The target is the CcgAII protein of Enterobacteriaceae.

Target sequence: MSDTVLDNNLRTQFNDISKRIMPMCGLIYELYQQRFSVEIDSVIDALPIAEREFALELARNEFDYLSLSERETQIQDFREDGLCSHGLDPDCCPCGCGM

Starting binder sequence: DEKEIFKELQKEFKELFKEFMEEMAESKDSEKLREKIERDFEAFLKQLEKAIERGERHIIKKFKKTKKFITLLKRFYVQ

Modelled complex:
């Protein structure tokens, strides 16, 4: 019963964050994922320790959350392919990454 | 043929974008989002054209993620 209440509250909170961030990111999924995950880090840090594992599993499984180290790995993998931190050709990235 | 696969992806992407923009046309919030999405779409088309000419496969993965993202955007802004 308490797990159901926690689940519902977290889903509501995560969806509200997603709705706020999505329009800021245009079509650039990696920008959205990176910004969303930073916000999720803050939410999880404010949770009681007993609830954090549940929140992380929910965020990962249903919200495409990446931890800080996972985001750093993603950016490094892009760099090895000659891509900007958003997974795009730096010369064509709408964020101006080639500047 | 690889070029045929990329051209089919380009065609699918253009159709998905057109459908998405039509569905968003009635919202005040969609006006600002539409402008940003249109700019990003044109940038992605340019990158796809370069990838087709150069045989660069990284754009295929990016295209798939962008399709997933458009589906997610539709859930929030097109109901």
């Amino acid at each position: 019963m308490s797990d159901t209440v926690l689940d519902n509250n977290l889903r509501t909170q995560f969806n509200d964050i997603s709705k706020r961030i999505m329009p800021m990111c245009g079509l650039i999924y990696e920008l959205y994922q990176q910004r969303f995950s930073v916000e999720i880090d803050s939410v999880i840090d404010a949770l009681p320790i007993a609830e954090r594992e549940f929140a992380l599993e929910l965020a990962r499984n249903e919200f495409d959350y990446l931890s800080l180290s996972e985001r750093e790995t993603q950016i490094q993998d892009f760099r090895e392919d000659g891509l900007c931190s958003h997974g795009l050709d730096p010369d064509c990235c709408p964020c101006g990454c080639g500047m | 043929d690889e070029k045929e696969i990329f051209k089919e992806l380009q065609k699918e992407f253009k159709e998905l974008f057109k459908e998405f923009m039509e569905e968003m046309a009635e919202s005040k919030d969609s006006e600002k989002l539409r402008e940003k999405i249109e700019r990003d779409f044109e940038a992605f088309l340019k990158q796809l054209e370069k990838a087709i000419e150069r045989g660069e496969r990284h754009i295929i993965k990016k295209f798939k993620k962008t399709k997933k993202f458009i589906t997610l955007l539709k859930r929030f802004y097109v109901q």

Every structure and outcome here is a computational prediction, and none has been tested by experiment.

Step 1. In this binder, K18→E is predicted not to alter binding. Position 18 lies in the binder's first helix, and neither lysine nor glutamate makes a lasting contact with the target, which probably explains why reversing the charge matters so little. The starting sequence remains the best design so far.

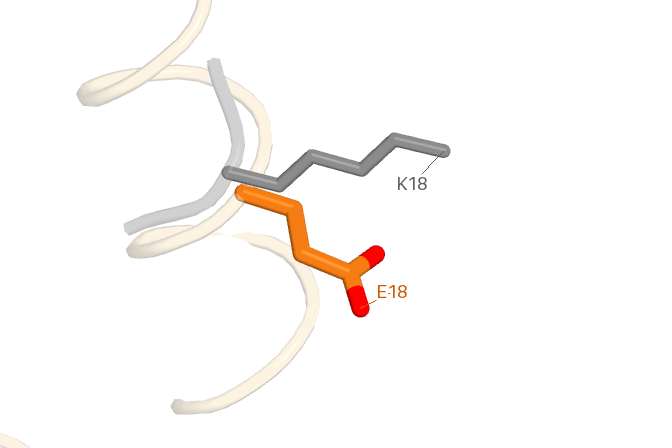
K18→E, with the old side chain in gray and the new one in orange; target residues, blue in these close-ups, are too distant to be drawn here. Only one of the repeated predictions is pictured each time, with dashes for its possible hydrogen bonds; the text goes by what most predictions agree on, which may be fewer bonds.

Step 2. K68→R seems, in the model, to leave affinity intact. The lysine, in the binder's third helix, forms a salt bridge with D64 in a target loop. Arginine preserves both the positive charge and the bridge, so the interface gains nothing new, and K68 stays.

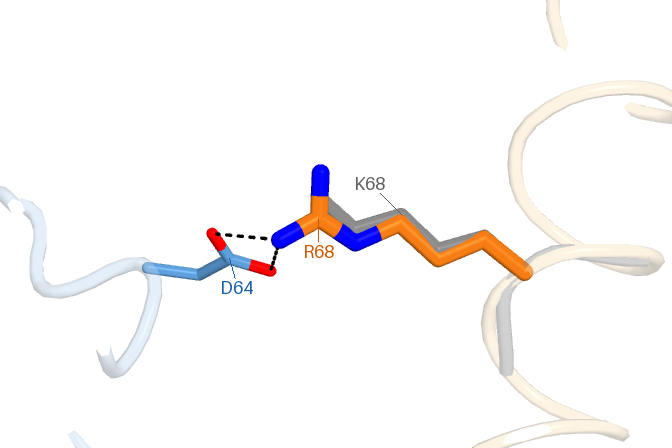
K68→R beside target D64.

Step 3. Should K36→R be made, recognition of the target is expected to continue essentially unaltered. From the binder's second helix, lysine rests against target M24 and G26. Arginine still touches G26 and donates a hydrogen bond to the backbone of M24. An exposed hydrogen bond may do little more than replace one to water, and the replacement is not kept.

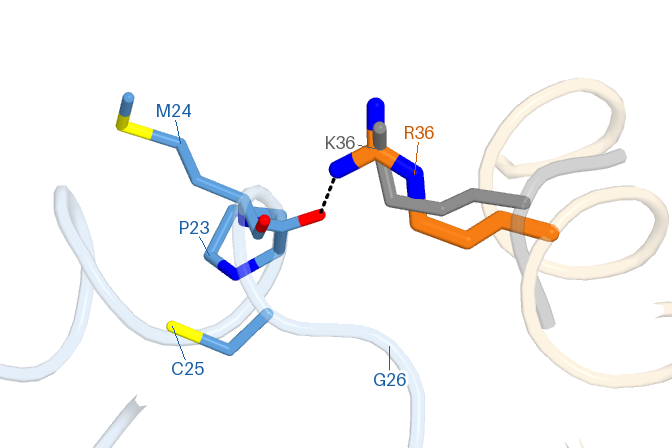
K36→R with target P23, M24, C25 and G26.

Step 4. Carrying K62→A, the design is probably a far weaker binder than the best design so far, according to the prediction. This third-helix lysine forms a salt bridge with target E30, hydrogen-bonds to the backbone of H86, and lies against E30 and L88. With alanine, the model cannot place the binder reliably at all. The long, charged side chain appears to be an anchor linking separate stretches of the target, though this step cannot say which interaction matters most. K62 stays.

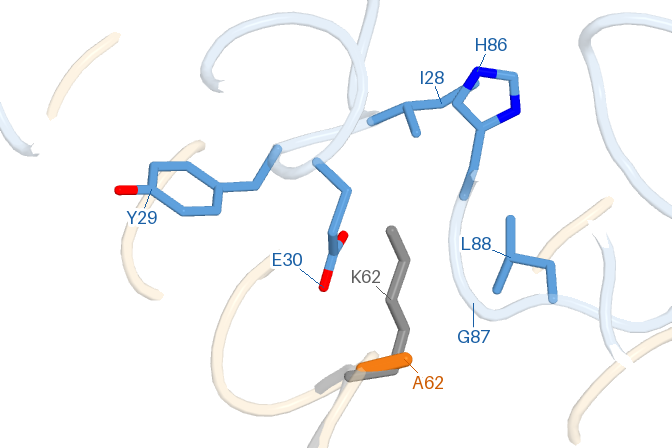
K62→A among target residues including E30, H86 and L88.

Step 5. In this binder, D40→M makes little difference to predicted binding. The aspartate, in the second helix, hydrogen-bonds to the backbone of target L27 and touches L27, I28 and P94. Methionine gives up that bond and lies against P23, G26 and L27. Its neighbors adjust too: binder F13 and F41 reach L27, K36 trades G26 for P23, and I37 loses G26 and L27. The gains and losses plausibly cancel, and D40 is retained.

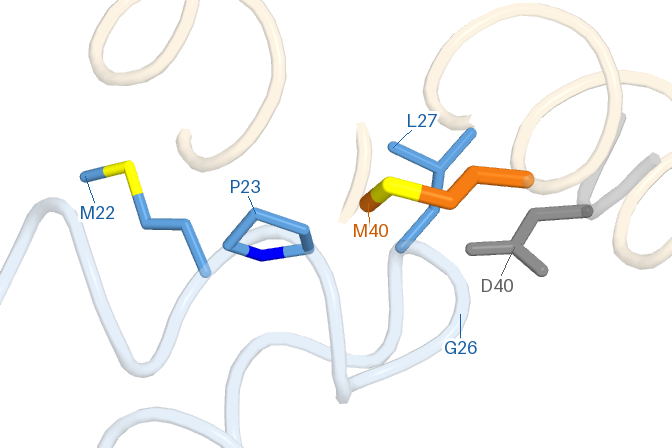
D40→M near target M22, P23, G26 and L27, with the old binder laid onto the new pose.

Step 6. L72→I seems to leave computed affinity intact. Leucine, in the third helix, contacts target M22 and Y32, whereas isoleucine, which branches closer to the backbone, holds only M22. Losing Y32 carries no clear cost here, but the replacement offers no gain and is set aside.

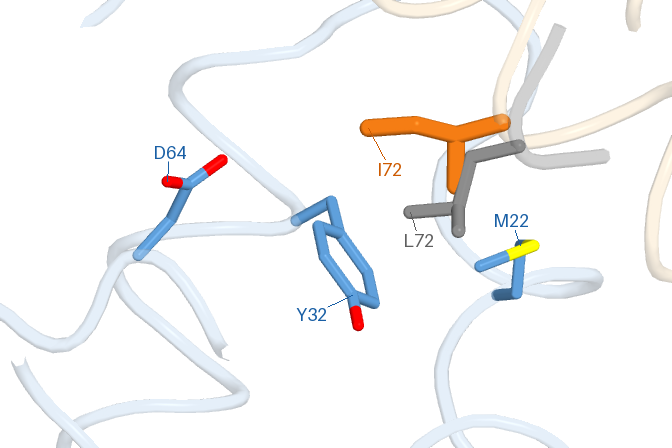
L72→I with target M22, Y32 and D64.

Step 7. Should Y77→P be made, recognition of the target is predicted to deteriorate. Near the end of the third helix, the tyrosine hydrogen-bonds to the backbone of target K19 and leans on P23. Proline maintains neither contact. It also lacks the amide hydrogen that a helix uses, so both lost reach and a disturbed helix end could contribute. Y77 stays.

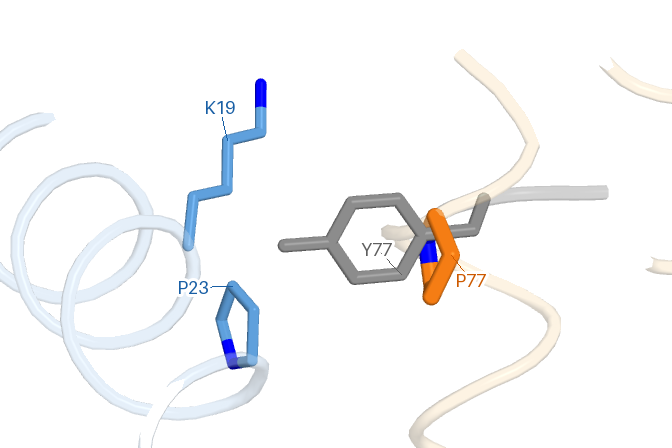
Y77→P beside target K19 and P23.

Step 8. Carrying K46→R, the design is modelled as binding much like the best design so far. The lysine, in the second helix, rests against C92 in a target loop, and arginine only grazes that residue. Neither forms a salt bridge, which suggests a peripheral contact with little at stake. The replacement is dropped.

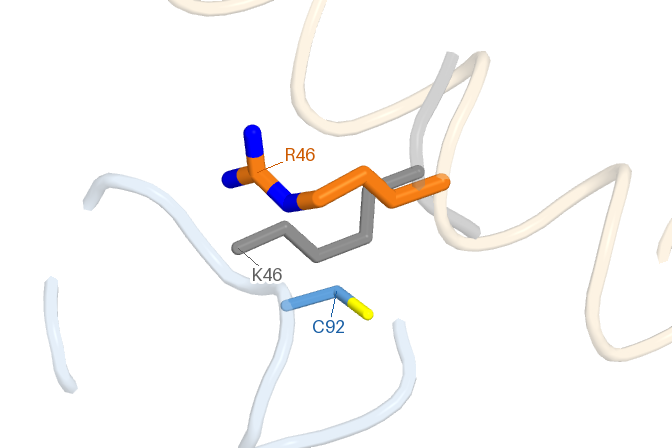
K46→R next to target C92.

Step 9. In this binder, I37→V does not appreciably alter predicted binding. Both side chains meet target G26 and L27 from the second helix. Valine is one carbon smaller yet reaches the same partners, so that carbon appears dispensable. With nothing gained, I37 remains.

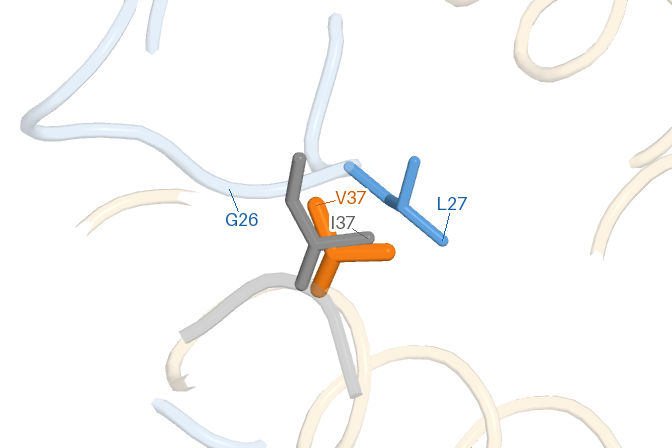
I37→V against target G26 and L27.

Step 10. K36→Y seems to leave predicted affinity where it was. Tyrosine keeps the lysine's contact with target M24 but loses G26, while binder R39 picks up target P94. Swapping the charge for a rigid ring looks like an even trade, and it is not carried forward.

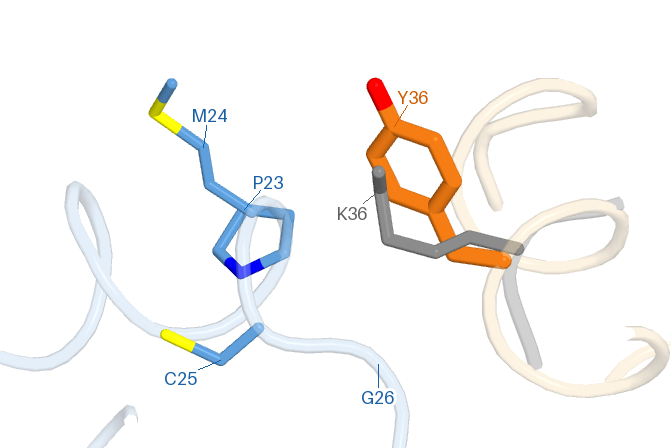
K36→Y with target P23, M24, C25 and G26.

Step 11. Should K68→E be made, recognition of the target is expected to stay much the same. Glutamate loses the salt bridge to target D64 and finds no other stable partner, and the bridge from binder K65 to target E30 also disappears. Since lysine, arginine and glutamate fare alike at position 68, its ion pair probably contributes little, as is common for salt bridges exposed to water. The starting sequence is still the best design so far.

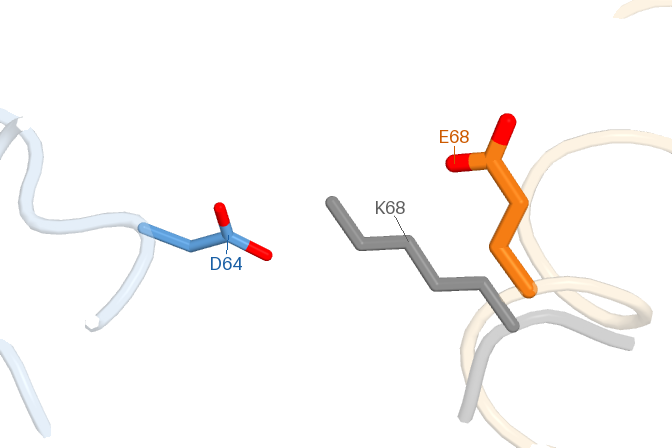
K68→E beside target D64.

Step 12. Carrying L72→M, the design is predicted to be a stronger binder than the best design so far. Methionine touches target M22 and Y32, just as leucine does, so the list of partners does not explain the gain. A longer, unbranched side chain may settle between them more comfortably than either leucine or isoleucine. L72→M is carried forward.

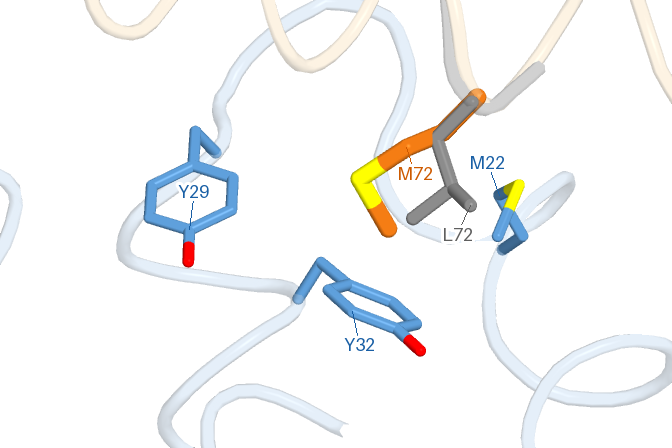
L72→M among target M22, Y29 and Y32.

Step 13. In this binder, R54→N leaves computed binding about the same. In the best design so far, this second-helix arginine forms a salt bridge with target D89. The shorter, neutral asparagine has no lasting contact, and binder K50 also slips away from target C92. This looks like another dispensable ion pair, but removing it brings no benefit, so R54 stays.

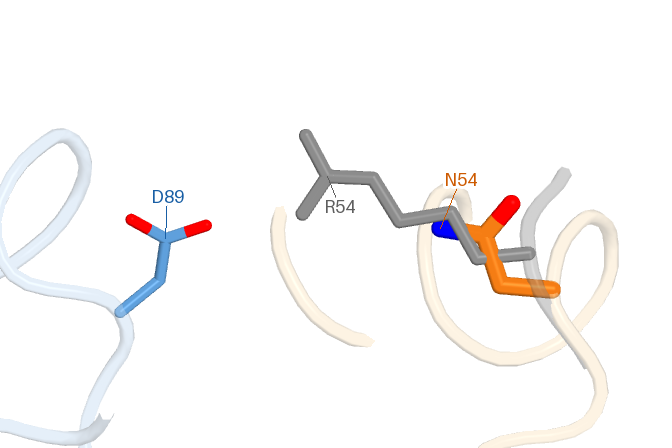
R54→N near target D89.

Step 14. I70→F seems, in the model, to diminish affinity. Isoleucine and phenylalanine both contact target L27 from the third helix, so the contacts alone do not account for the loss. One possibility is that the ring is too bulky for the space beside L27 and worsens the fit without reaching anything new. I70 is retained.

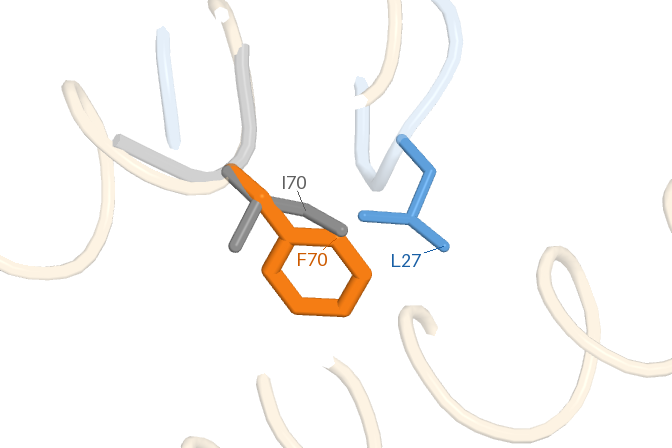
I70→F against target L27.

Step 15. Should F69→R be made, recognition of the target is predicted to improve. The phenylalanine, in the third helix, lies among target M22, L27, I28, Y29 and Y32. Arginine keeps the contacts with L27, I28, Y29 and Y32 and adds hydrogen bonds to the backbones of M22 and G26. Elsewhere, binder F17 reaches L27, K68 and M72 reach Y29, and Y77 loses P23.

A site that looks hydrophobic can still offer backbone carbonyls. Arginine probably suits this one because its carbon chain covers the nonpolar surface while its tip donates hydrogen bonds that phenylalanine cannot. The best design so far now carries L72→M/F69→R.

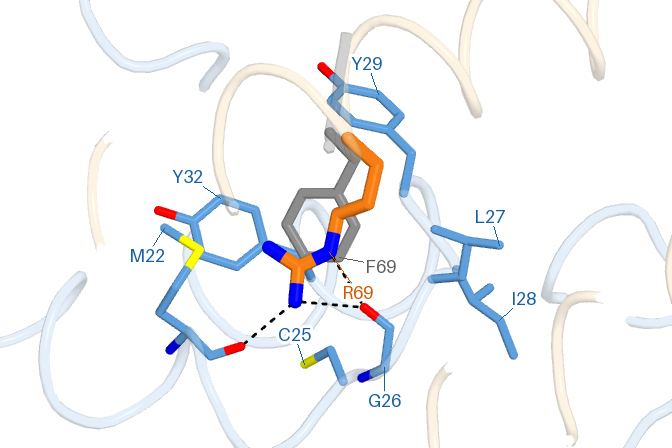
F69→R surrounded by target M22, G26, L27, I28, Y29 and Y32.

Step 16. Carrying K65→H, the design is expected to bind no differently from the best design so far. At this stage the third-helix lysine contacts only target Y29. Histidine keeps that contact and also touches and hydrogen-bonds to E30. The added bond brings no clear benefit, perhaps because binder K62 already engages that glutamate. K65 stays.

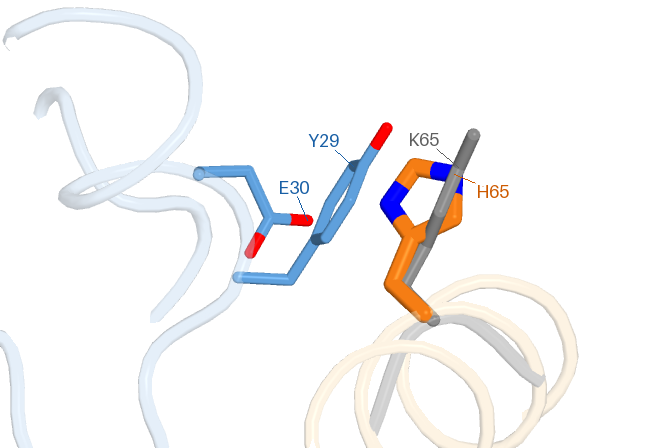
K65→H with target Y29 and E30.

Step 17. In this binder, L73→Y sharply reduces predicted binding. Leucine, in the third helix, simply rests against target M22. Tyrosine touches M22, G26 and L27 and hydrogen-bonds to the backbones of M22 and G26, while binder K65 regains its salt bridge with E30. However, binder I37 loses G26, I70 loses L27, and K62 no longer lies snugly against E30.

The backbone sites that tyrosine takes are on the same residues that binder R69 uses, so the large ring may crowd an occupied spot and displace its neighbors. New contacts have to be weighed against those they disturb. L73 is kept.

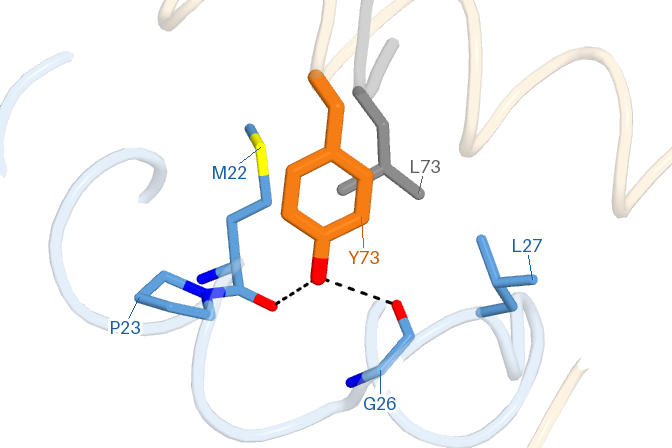
L73→Y with target M22, P23, G26 and L27.

Step 18. K36→M seems to enhance predicted affinity. Methionine keeps the lysine's contacts with target M24 and G26 and adds C25, although binder I37 loses L27. A flexible, uncharged chain may follow this stretch of the target better than charged lysine or arginine, or rigid tyrosine. Arginine and tyrosine were tried before the replacements at 69 and 72, so that comparison is imperfect. K36→M is carried forward.

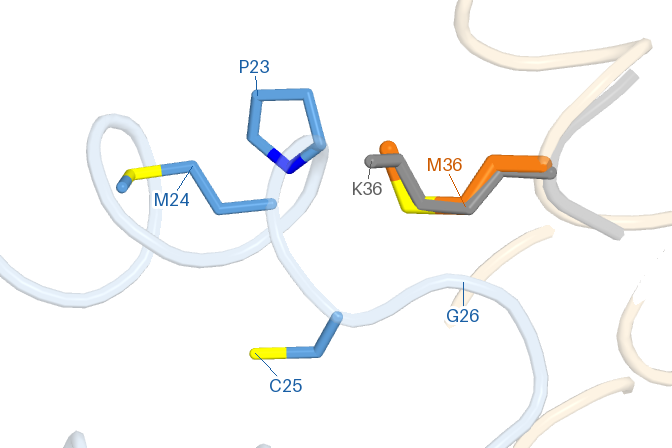
K36→M along target P23, M24, C25 and G26.

The best design overall carries K36→M/F69→R/L72→M. It is predicted to bind far better than the starting design, and its interface is modelled with confidence.

Final binder sequence: DEKEIFKELQKEFKELFKEFMEEMAESKDSEKLREMIERDFEAFLKQLEKAIERGERHIIKKFKKTKKRITMLKRFYVQ

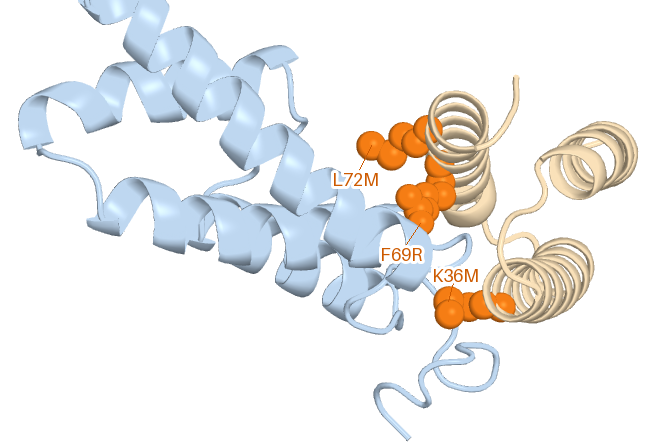
The whole final complex, with the target in pale blue, the binder in pale orange and the side chains that differ from the start as orange spheres.

The predictions favor a binder whose second and third helices fit closely around the target's stretch from M22 to Y32. At binder position 69 they favor arginine, which combines nonpolar contact with hydrogen bonds to the backbones of target M22 and G26. At 36 and 72 they favor flexible methionine, the first along target M24, C25 and G26 and the second against M22, Y29 and Y32. They also favor keeping the long, positive K62 as a link to target E30 and H86, and keeping Y77 near the end of the third helix.

The changes to avoid, by these predictions, are shortening 62 to alanine, placing proline at 77, and putting aromatic rings at 70 or 73, where isoleucine and leucine suit target L27 and M22. Binder positions 18, 37, 40, 46, 54, 65 and 68 tolerate the replacements tried, and the salt bridges from 54 and 68 appear optional. Overall, the modelled target favors side chains that fit its central patch and meet its backbone without crowding one another.